Reading the interface of a minibinder against N-acetylglutamate synthase

We begin with a helical minibinder of 76 residues, whose second and third helices lie against a patch of strands and an adjoining loop on N-acetylglutamate synthase. Every structure and every effect on binding described here comes from computation rather than experiment.

The target sequence: MNYNNKKFKPVQNSENGETTEETIFEYKQIDNILTSEYKGGQIIKGHLIGLVDENGNIEMRYHQVNEKGQLMTGICYSKPEILENEKIRLHERWEWTSGDMSSGNSILEEL

The starting binder: LTARDLEIITEIVDEVMEELKNEDYDRETFFAGQDRIHQILKERGYDLEEDSIRELYLRYKRRFAALAARQALANQ

This is the structural model for those sequences.
Amino acid sequence: MNYNNKKFKPVQNSENGETTEETIFEYKQIDNILTSEYKGGQIIKGHLIGLVDENGNIEMRYHQVNEKGQLMTGICYSKPEILENEKIRLHERWEWTSGDMSSGNSILEEL
Amino acid sequence: LTARDLEIITEIVDEVMEELKNEDYDRETFFAGQDRIHQILKERGYDLEEDSIRELYLRYKRRFAALAARQALANQ
């Protein structure tokens, strides 16, 4: 699966997350290396880098500055679901590696 | 961190680790333990400050990682 130039919108996130539906992720991908720069919700500027496996699962590291001026970091694991309309839904489990170290989940849908 | 907060942290981590003692220590089980900690904090209404919450999750993560490493070695 290749995510290059695909855009995703969060449709659900745990309350301890920082994204909203305004946080649009446009993925870039070369071989199995995926990146994105993003902003919106509580996020002033964010960046992630990840590895895509043969089943389209993604393991990501992210870092972002939030509206409180805090530098937040985390790990995210994303699993794709192919919808009936052939668009992708991403099921994500993530954990903060900064702040209170808590975790959460989110769902993203392809635009 | 107060001594009272450390007692609460220790009790929660011990309880969650006991609930996981017969599991495969994989990624899904890791997040199940995180979900359980969140549930305990929500249900019991502890008044923990952020530094104590951070220590709670850090202790869980460290103990989980140690058990996962031990299990991987035993499965060689």
């Amino acid at each position: 699966m290749n995510y290059n130039n695909k855009k995703f919108k969060p449709v659900q996130n745990s309350e301890n997350g920082e994204t909203t539906e305004e946080t649009i992720f446009e993925y870039k991908q070369i071989d199995n290396i995926l990146t994105s720069e993003y902003k919106g919700g509580q996020i002033i500027k964010g960046h992630l880098i990840g590895l895509v496996d043969e089943n389209g699962n993604i393991e990501m590291r992210y870092h972002q500055v939030n509206e409180k001026g805090q530098l937040m970091t985390g790990i995210c694991y994303s699993k794709p679901e192919i919808l009936e309309n052939e668009k992708i839904r991403l099921h994500e489990r993530w954990e903060w590696t900064s702040g209170d170290m808590s975790s959460g989940n989110s769902i993203l849908e392809e635009l | 961190l107060t001594a009272r907060d450390l007692e609460i942290i220790t009790e929660i981590v011990d309880e969650v680790m006991e609930e996981l003692k017969n599991e495969d220590y994989d990624r899904e089980t890791f997040f199940a333990g995180q979900d359980r900690i969140h549930q305990i904090l929500k249900e019991r209404g502890y008044d923990l400050e952020e530094d104590s919450i951070r220590e709670l999750y850090l202790r869980y993560k460290r103990r989980f990682a140690a058990l996962a490493a031990r299990q991987a070695l035993a499965n060689q």

Helix 2 of the binder covers the strands, with its F30 against target E95, its F31 among several strand residues, and a salt bridge on either side. Helix 3 follows the target loop from G99 to S102. There binder L58 rests on target M101, while binder K61 pairs with target E95 and hydrogen-bonds to the backbone of W96 and M101. Each step makes a substitution in the running best and is judged against it.

We first try R54→V in helix 3, where the arginine hydrogen-bonds to the backbone of target G99 and leans on D100. Owing to this substitution, the complex is predicted to weaken greatly, and R54 stays. The variant cannot be placed on the target with confidence, so we have no new contacts to read. Presumably the loop needs the reach and hydrogen-bonding groups that a valine side chain lacks.

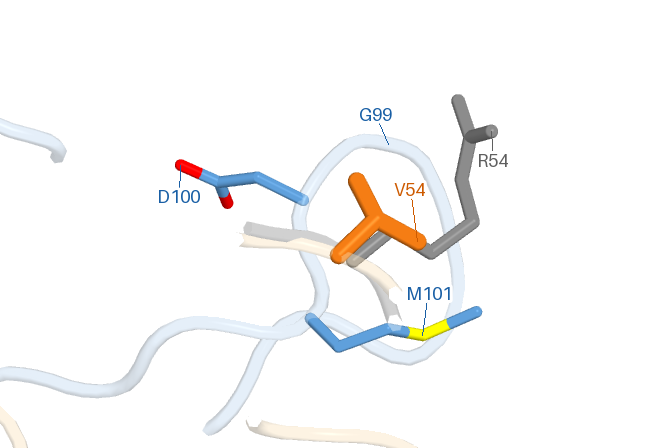
R54→V beside target G99, D100 and M101, with the old side chain in gray, the new one in orange and target residues in blue. Only one of the repeated predictions is pictured each time, with dashes for its possible hydrogen bonds; the description keeps to bonds found in a majority of the models.

Next door we make I53→L, at an isoleucine that sits against target D100. If the binder is given this leucine, it is expected to bind better, and the variant becomes the running best. Leucine still touches D100, and binder E50 gains contact with target G99. Moving the branch farther from the backbone may let the helix settle more comfortably against the loop.

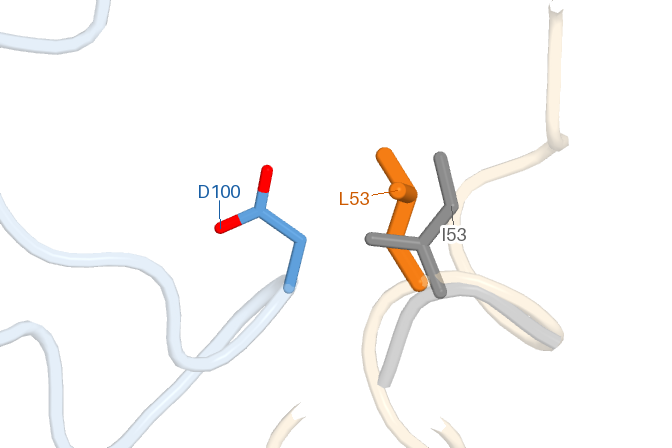
I53→L beside target D100.

In helix 2, H38→R replaces a histidine that has no lasting contact with the target. This variant is predicted to leave the binder less able to bind, so we keep H38. The arginine hydrogen-bonds to target S103, including its backbone, but also comes close to target R93. In this arrangement, repulsion between the positive charges may outweigh the new bonds.

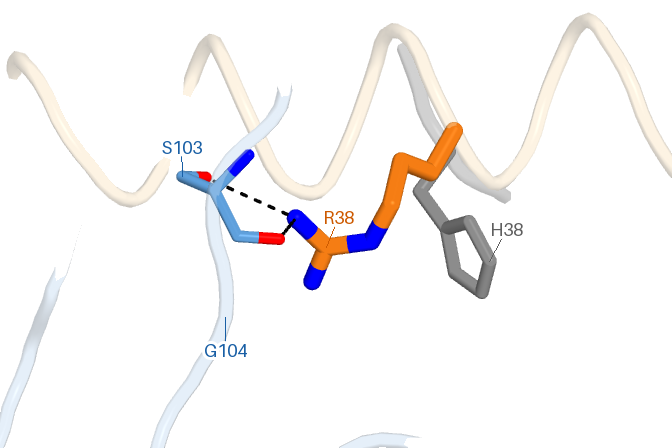
H38→R beside target S103 and G104.

One helical turn back, Q34→G removes a side chain that rests on target S103. Owing to this substitution, the modelled complex strengthens greatly, and we carry G34 forward. Glycine only grazes S103, while binder K61 now lies against target M101. Glycine usually costs a helix some stability, but here the loss of bulk may allow the surfaces to fit more closely.

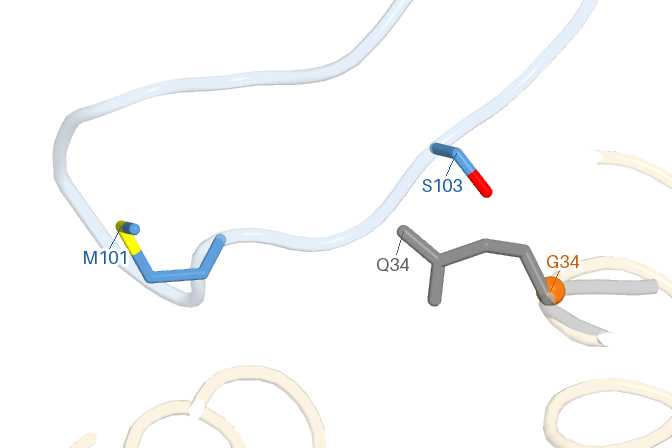
Q34→G beside target M101 and S103.

Now consider F31→E in helix 2, where the ring nestles among target Y77, R93, W94 and S103. Given glutamate here, the binder is expected to bind far worse, and F31 stays. No reliable bound arrangement emerges. The likely reason is that a small charged group, costly to take out of water, cannot replace a broad aromatic surface, even with an arginine nearby.

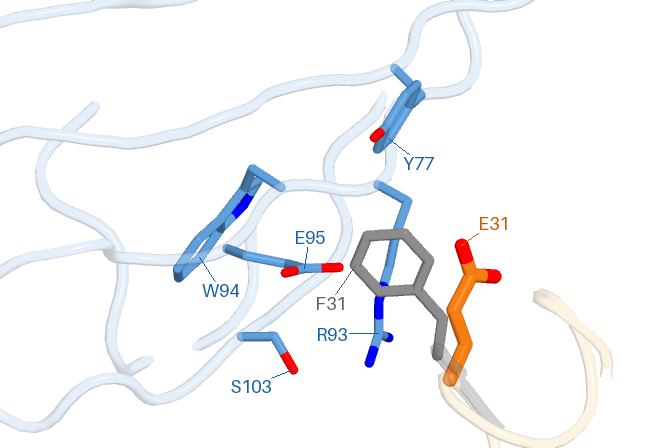
F31→E beside target Y77, R93, W94, E95 and S103.

The next step is R54→T. In the running best, this arginine bonds to the backbone of target G99 and lies along D100 and M101. The threonine variant is predicted to be far less able to bind, and we set it aside. It keeps a hydrogen bond to G99 but loses the other contacts. Taken with valine, this suggests that the position needs a long side chain as well as a hydrogen bond.

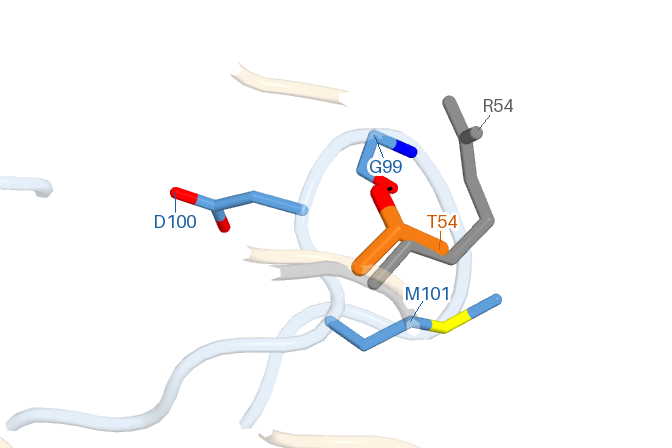
R54→T beside target G99, D100 and M101.

With L53→E, we change the leucine that touches target D100. Owing to this substitution, the computed complex weakens sharply, so L53 remains. Glutamate puts its negative charge near that of D100, and binder E50 loses its contact with target G99. Repulsion probably disturbs this end of the interface, a problem neither leucine nor isoleucine would have.

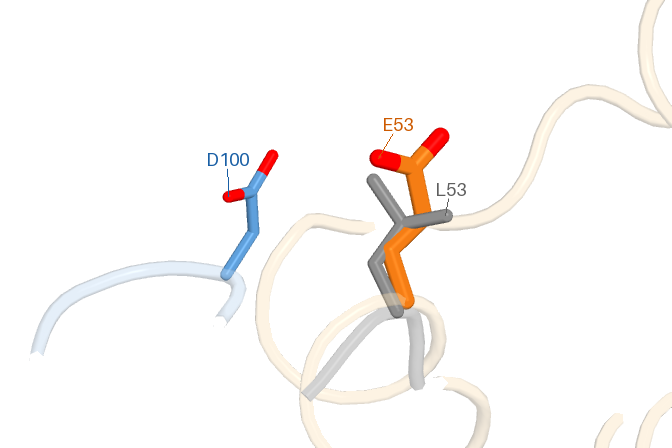
L53→E beside target D100.

Back in helix 2, D35→E lengthens the acid that forms a salt bridge with target R93. If the binder takes this substitution, it is predicted to bind worse, and we keep D35. Glutamate finds no stable partner. Binder E28 pairs with R93 instead, and binder K61 no longer lies snugly against target M101. The charge is unchanged, so the geometry of the shorter side chain seems to matter.

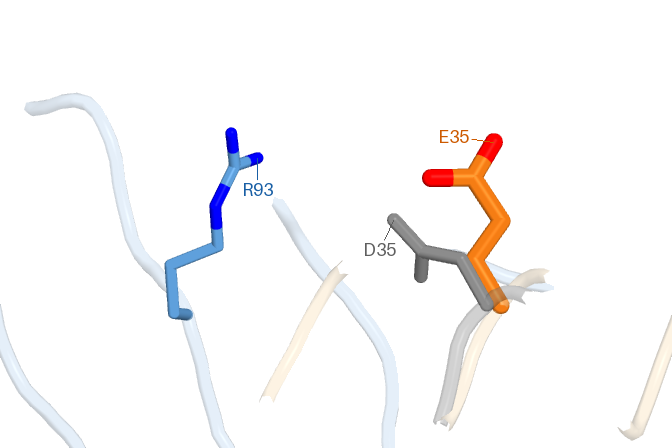
D35→E beside target R93.

Near the start of that helix, R27→I replaces an arginine that forms a salt bridge with target E59 and leans on Y77. The variant is expected to leave the binder less able to bind, and it is dropped. Isoleucine still touches Y77 but cannot pair with E59, which may account for part of the loss.

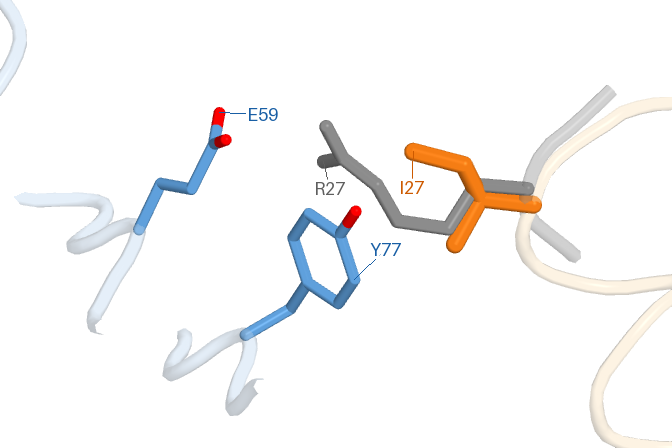
R27→I beside target E59 and Y77.

R27→T puts a small polar residue in place of the same arginine, with its contacts to target E59 and Y77. Owing to this substitution, the predicted complex weakens, and R27 stays. Threonine also keeps only the contact with Y77. A hydroxyl apparently does not stand in for a long, positively charged side chain.

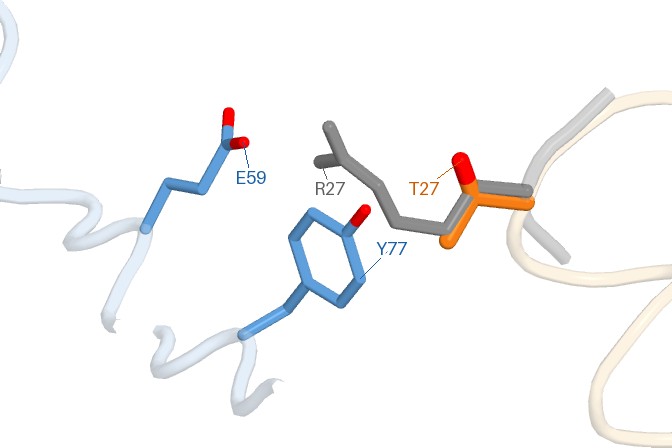
R27→T beside target E59 and Y77.

In helix 3, Y57→N exchanges a ring that lies over target M101 and S102 for a small amide. With asparagine here, the binder is expected to bind better, and this becomes the running best. N57 retains those contacts and adds a hydrogen bond to the backbone of target D100, while binder H38 now bonds to the backbone of target S103. The smaller residue probably helps by letting polar groups meet the exposed main chain.

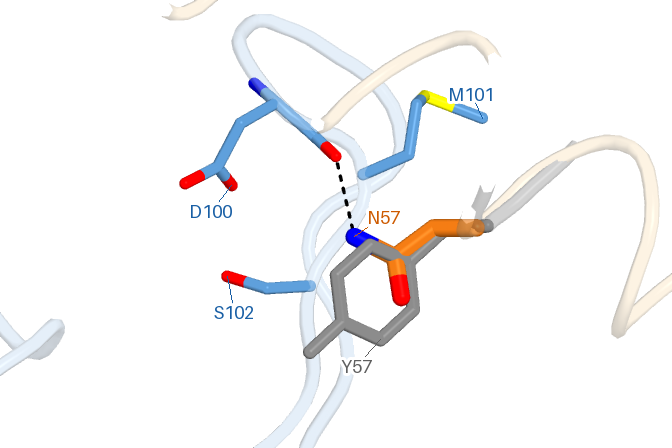
Y57→N beside target D100, M101 and S102.

We next make R27→S. In the current running best, the arginine rests on target Y77 without a steady salt bridge to E59. The serine variant is predicted to be less able to bind, so we retain R27. Serine makes no lasting target contact and is probably too short to cover the tyrosine.

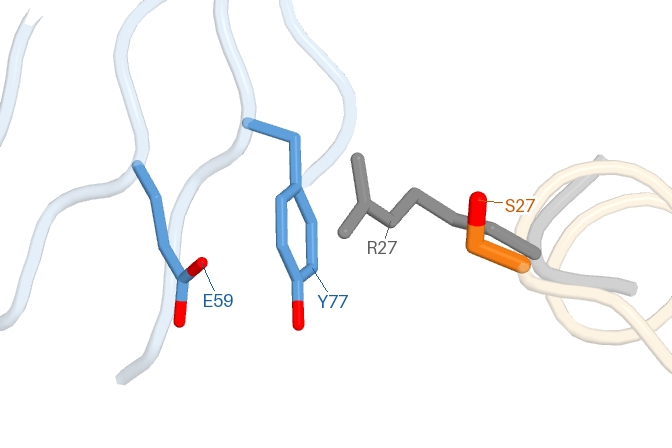
R27→S beside target E59 and Y77.

H38→L replaces the helix 2 histidine that now bonds to the backbone of target S103. Owing to this substitution, the modelled complex weakens, and H38 stays. Leucine merely brushes target N16 and S103. Its side chain cannot hydrogen-bond, and such light contact seems a poor exchange.

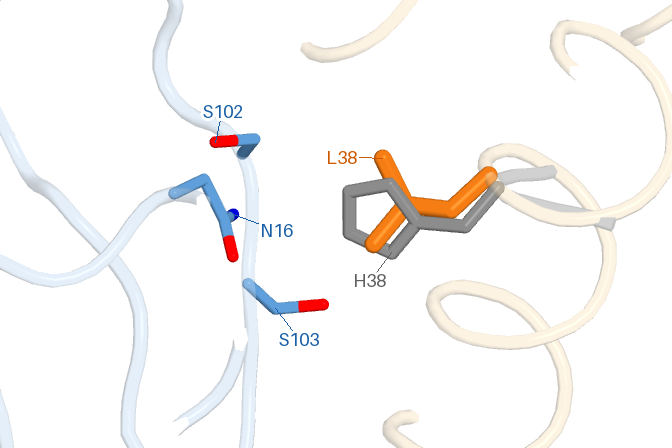
H38→L beside target N16, S102 and S103.

Over in helix 1, E18→A changes a glutamate with no regular partner on the target. If the binder is given alanine here, it is expected to bind about the same, and the running best keeps E18. Alanine makes no steady contact either, as we might expect of a position away from the interface.

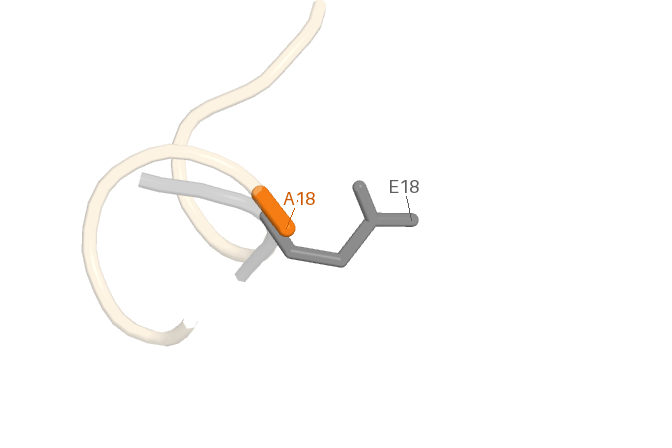
E18→A, with no target residue close enough to be drawn.

R27→L offers a sizeable hydrophobic side chain in place of the arginine lying against target Y77. This variant is predicted to leave the binder less able to bind, and we do not keep it. Leucine touches Y77 too, so the contacts do not explain the loss. Arginine's length or charge may help even without a persistent salt bridge.

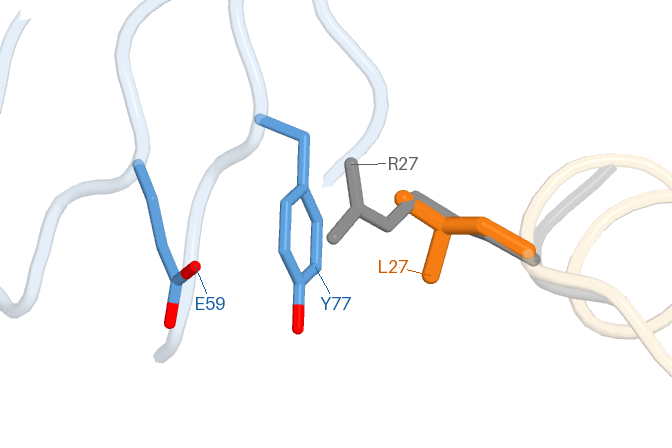
R27→L beside target E59 and Y77.

We return to H38→R, now with G34 and N57 in place and the histidine bonded to the backbone of target S103. With this substitution, the computed complex stays about as strong as before, and H38 is retained. Arginine preserves the backbone bond, and binder D35 gains a hydrogen bond to target N105. The close approach to target R93 is absent this time, which may be why the same substitution fares differently in a different background.

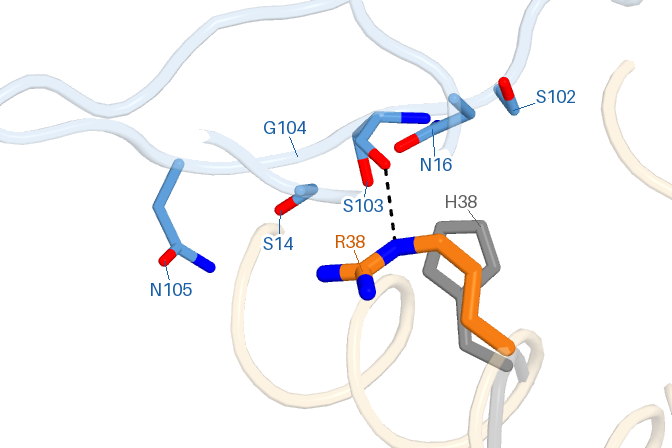
H38→R beside target S14, N16, S102, S103, G104 and N105.

The best design of the series therefore carries I53→L, Q34→G and Y57→N. Its interface is modelled with confidence, and it is predicted to bind far better than the starting design.

Its sequence: LTARDLEIITEIVDEVMEELKNEDYDRETFFAGGDRIHQILKERGYDLEEDSLRELNLRYKRRFAALAARQALANQ

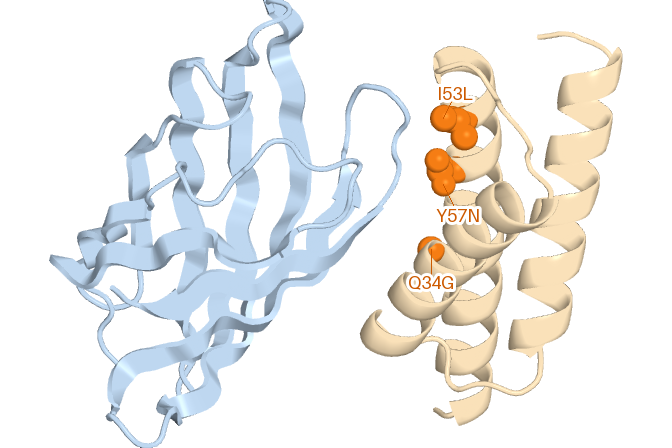
The whole final complex, with the target in pale blue, the binder in pale orange and the side chains that differ from the start as orange spheres.

So what does this target want from a binder? Over the strands, the predictions favor an aromatic ring at binder position 31, a long arginine at 27 against target Y77, and a short acid at 35 paired with target R93. They prefer glycine to glutamine at binder position 34, and at 38 a side chain that can bond to the backbone of target S103 without bringing positive charge close to R93.

Along the loop, they favor leucine at binder position 53, arginine at 54 stretching along target G99 to M101, and a small amide at 57 that reaches the backbone of target D100. Binder F30, E50, L58 and K61 also form part of the interface, although no step tests them. The largest predicted losses, and so the main things to avoid, come from trading binder F31 for an acid, shortening binder R54, or placing a negative charge beside target D100.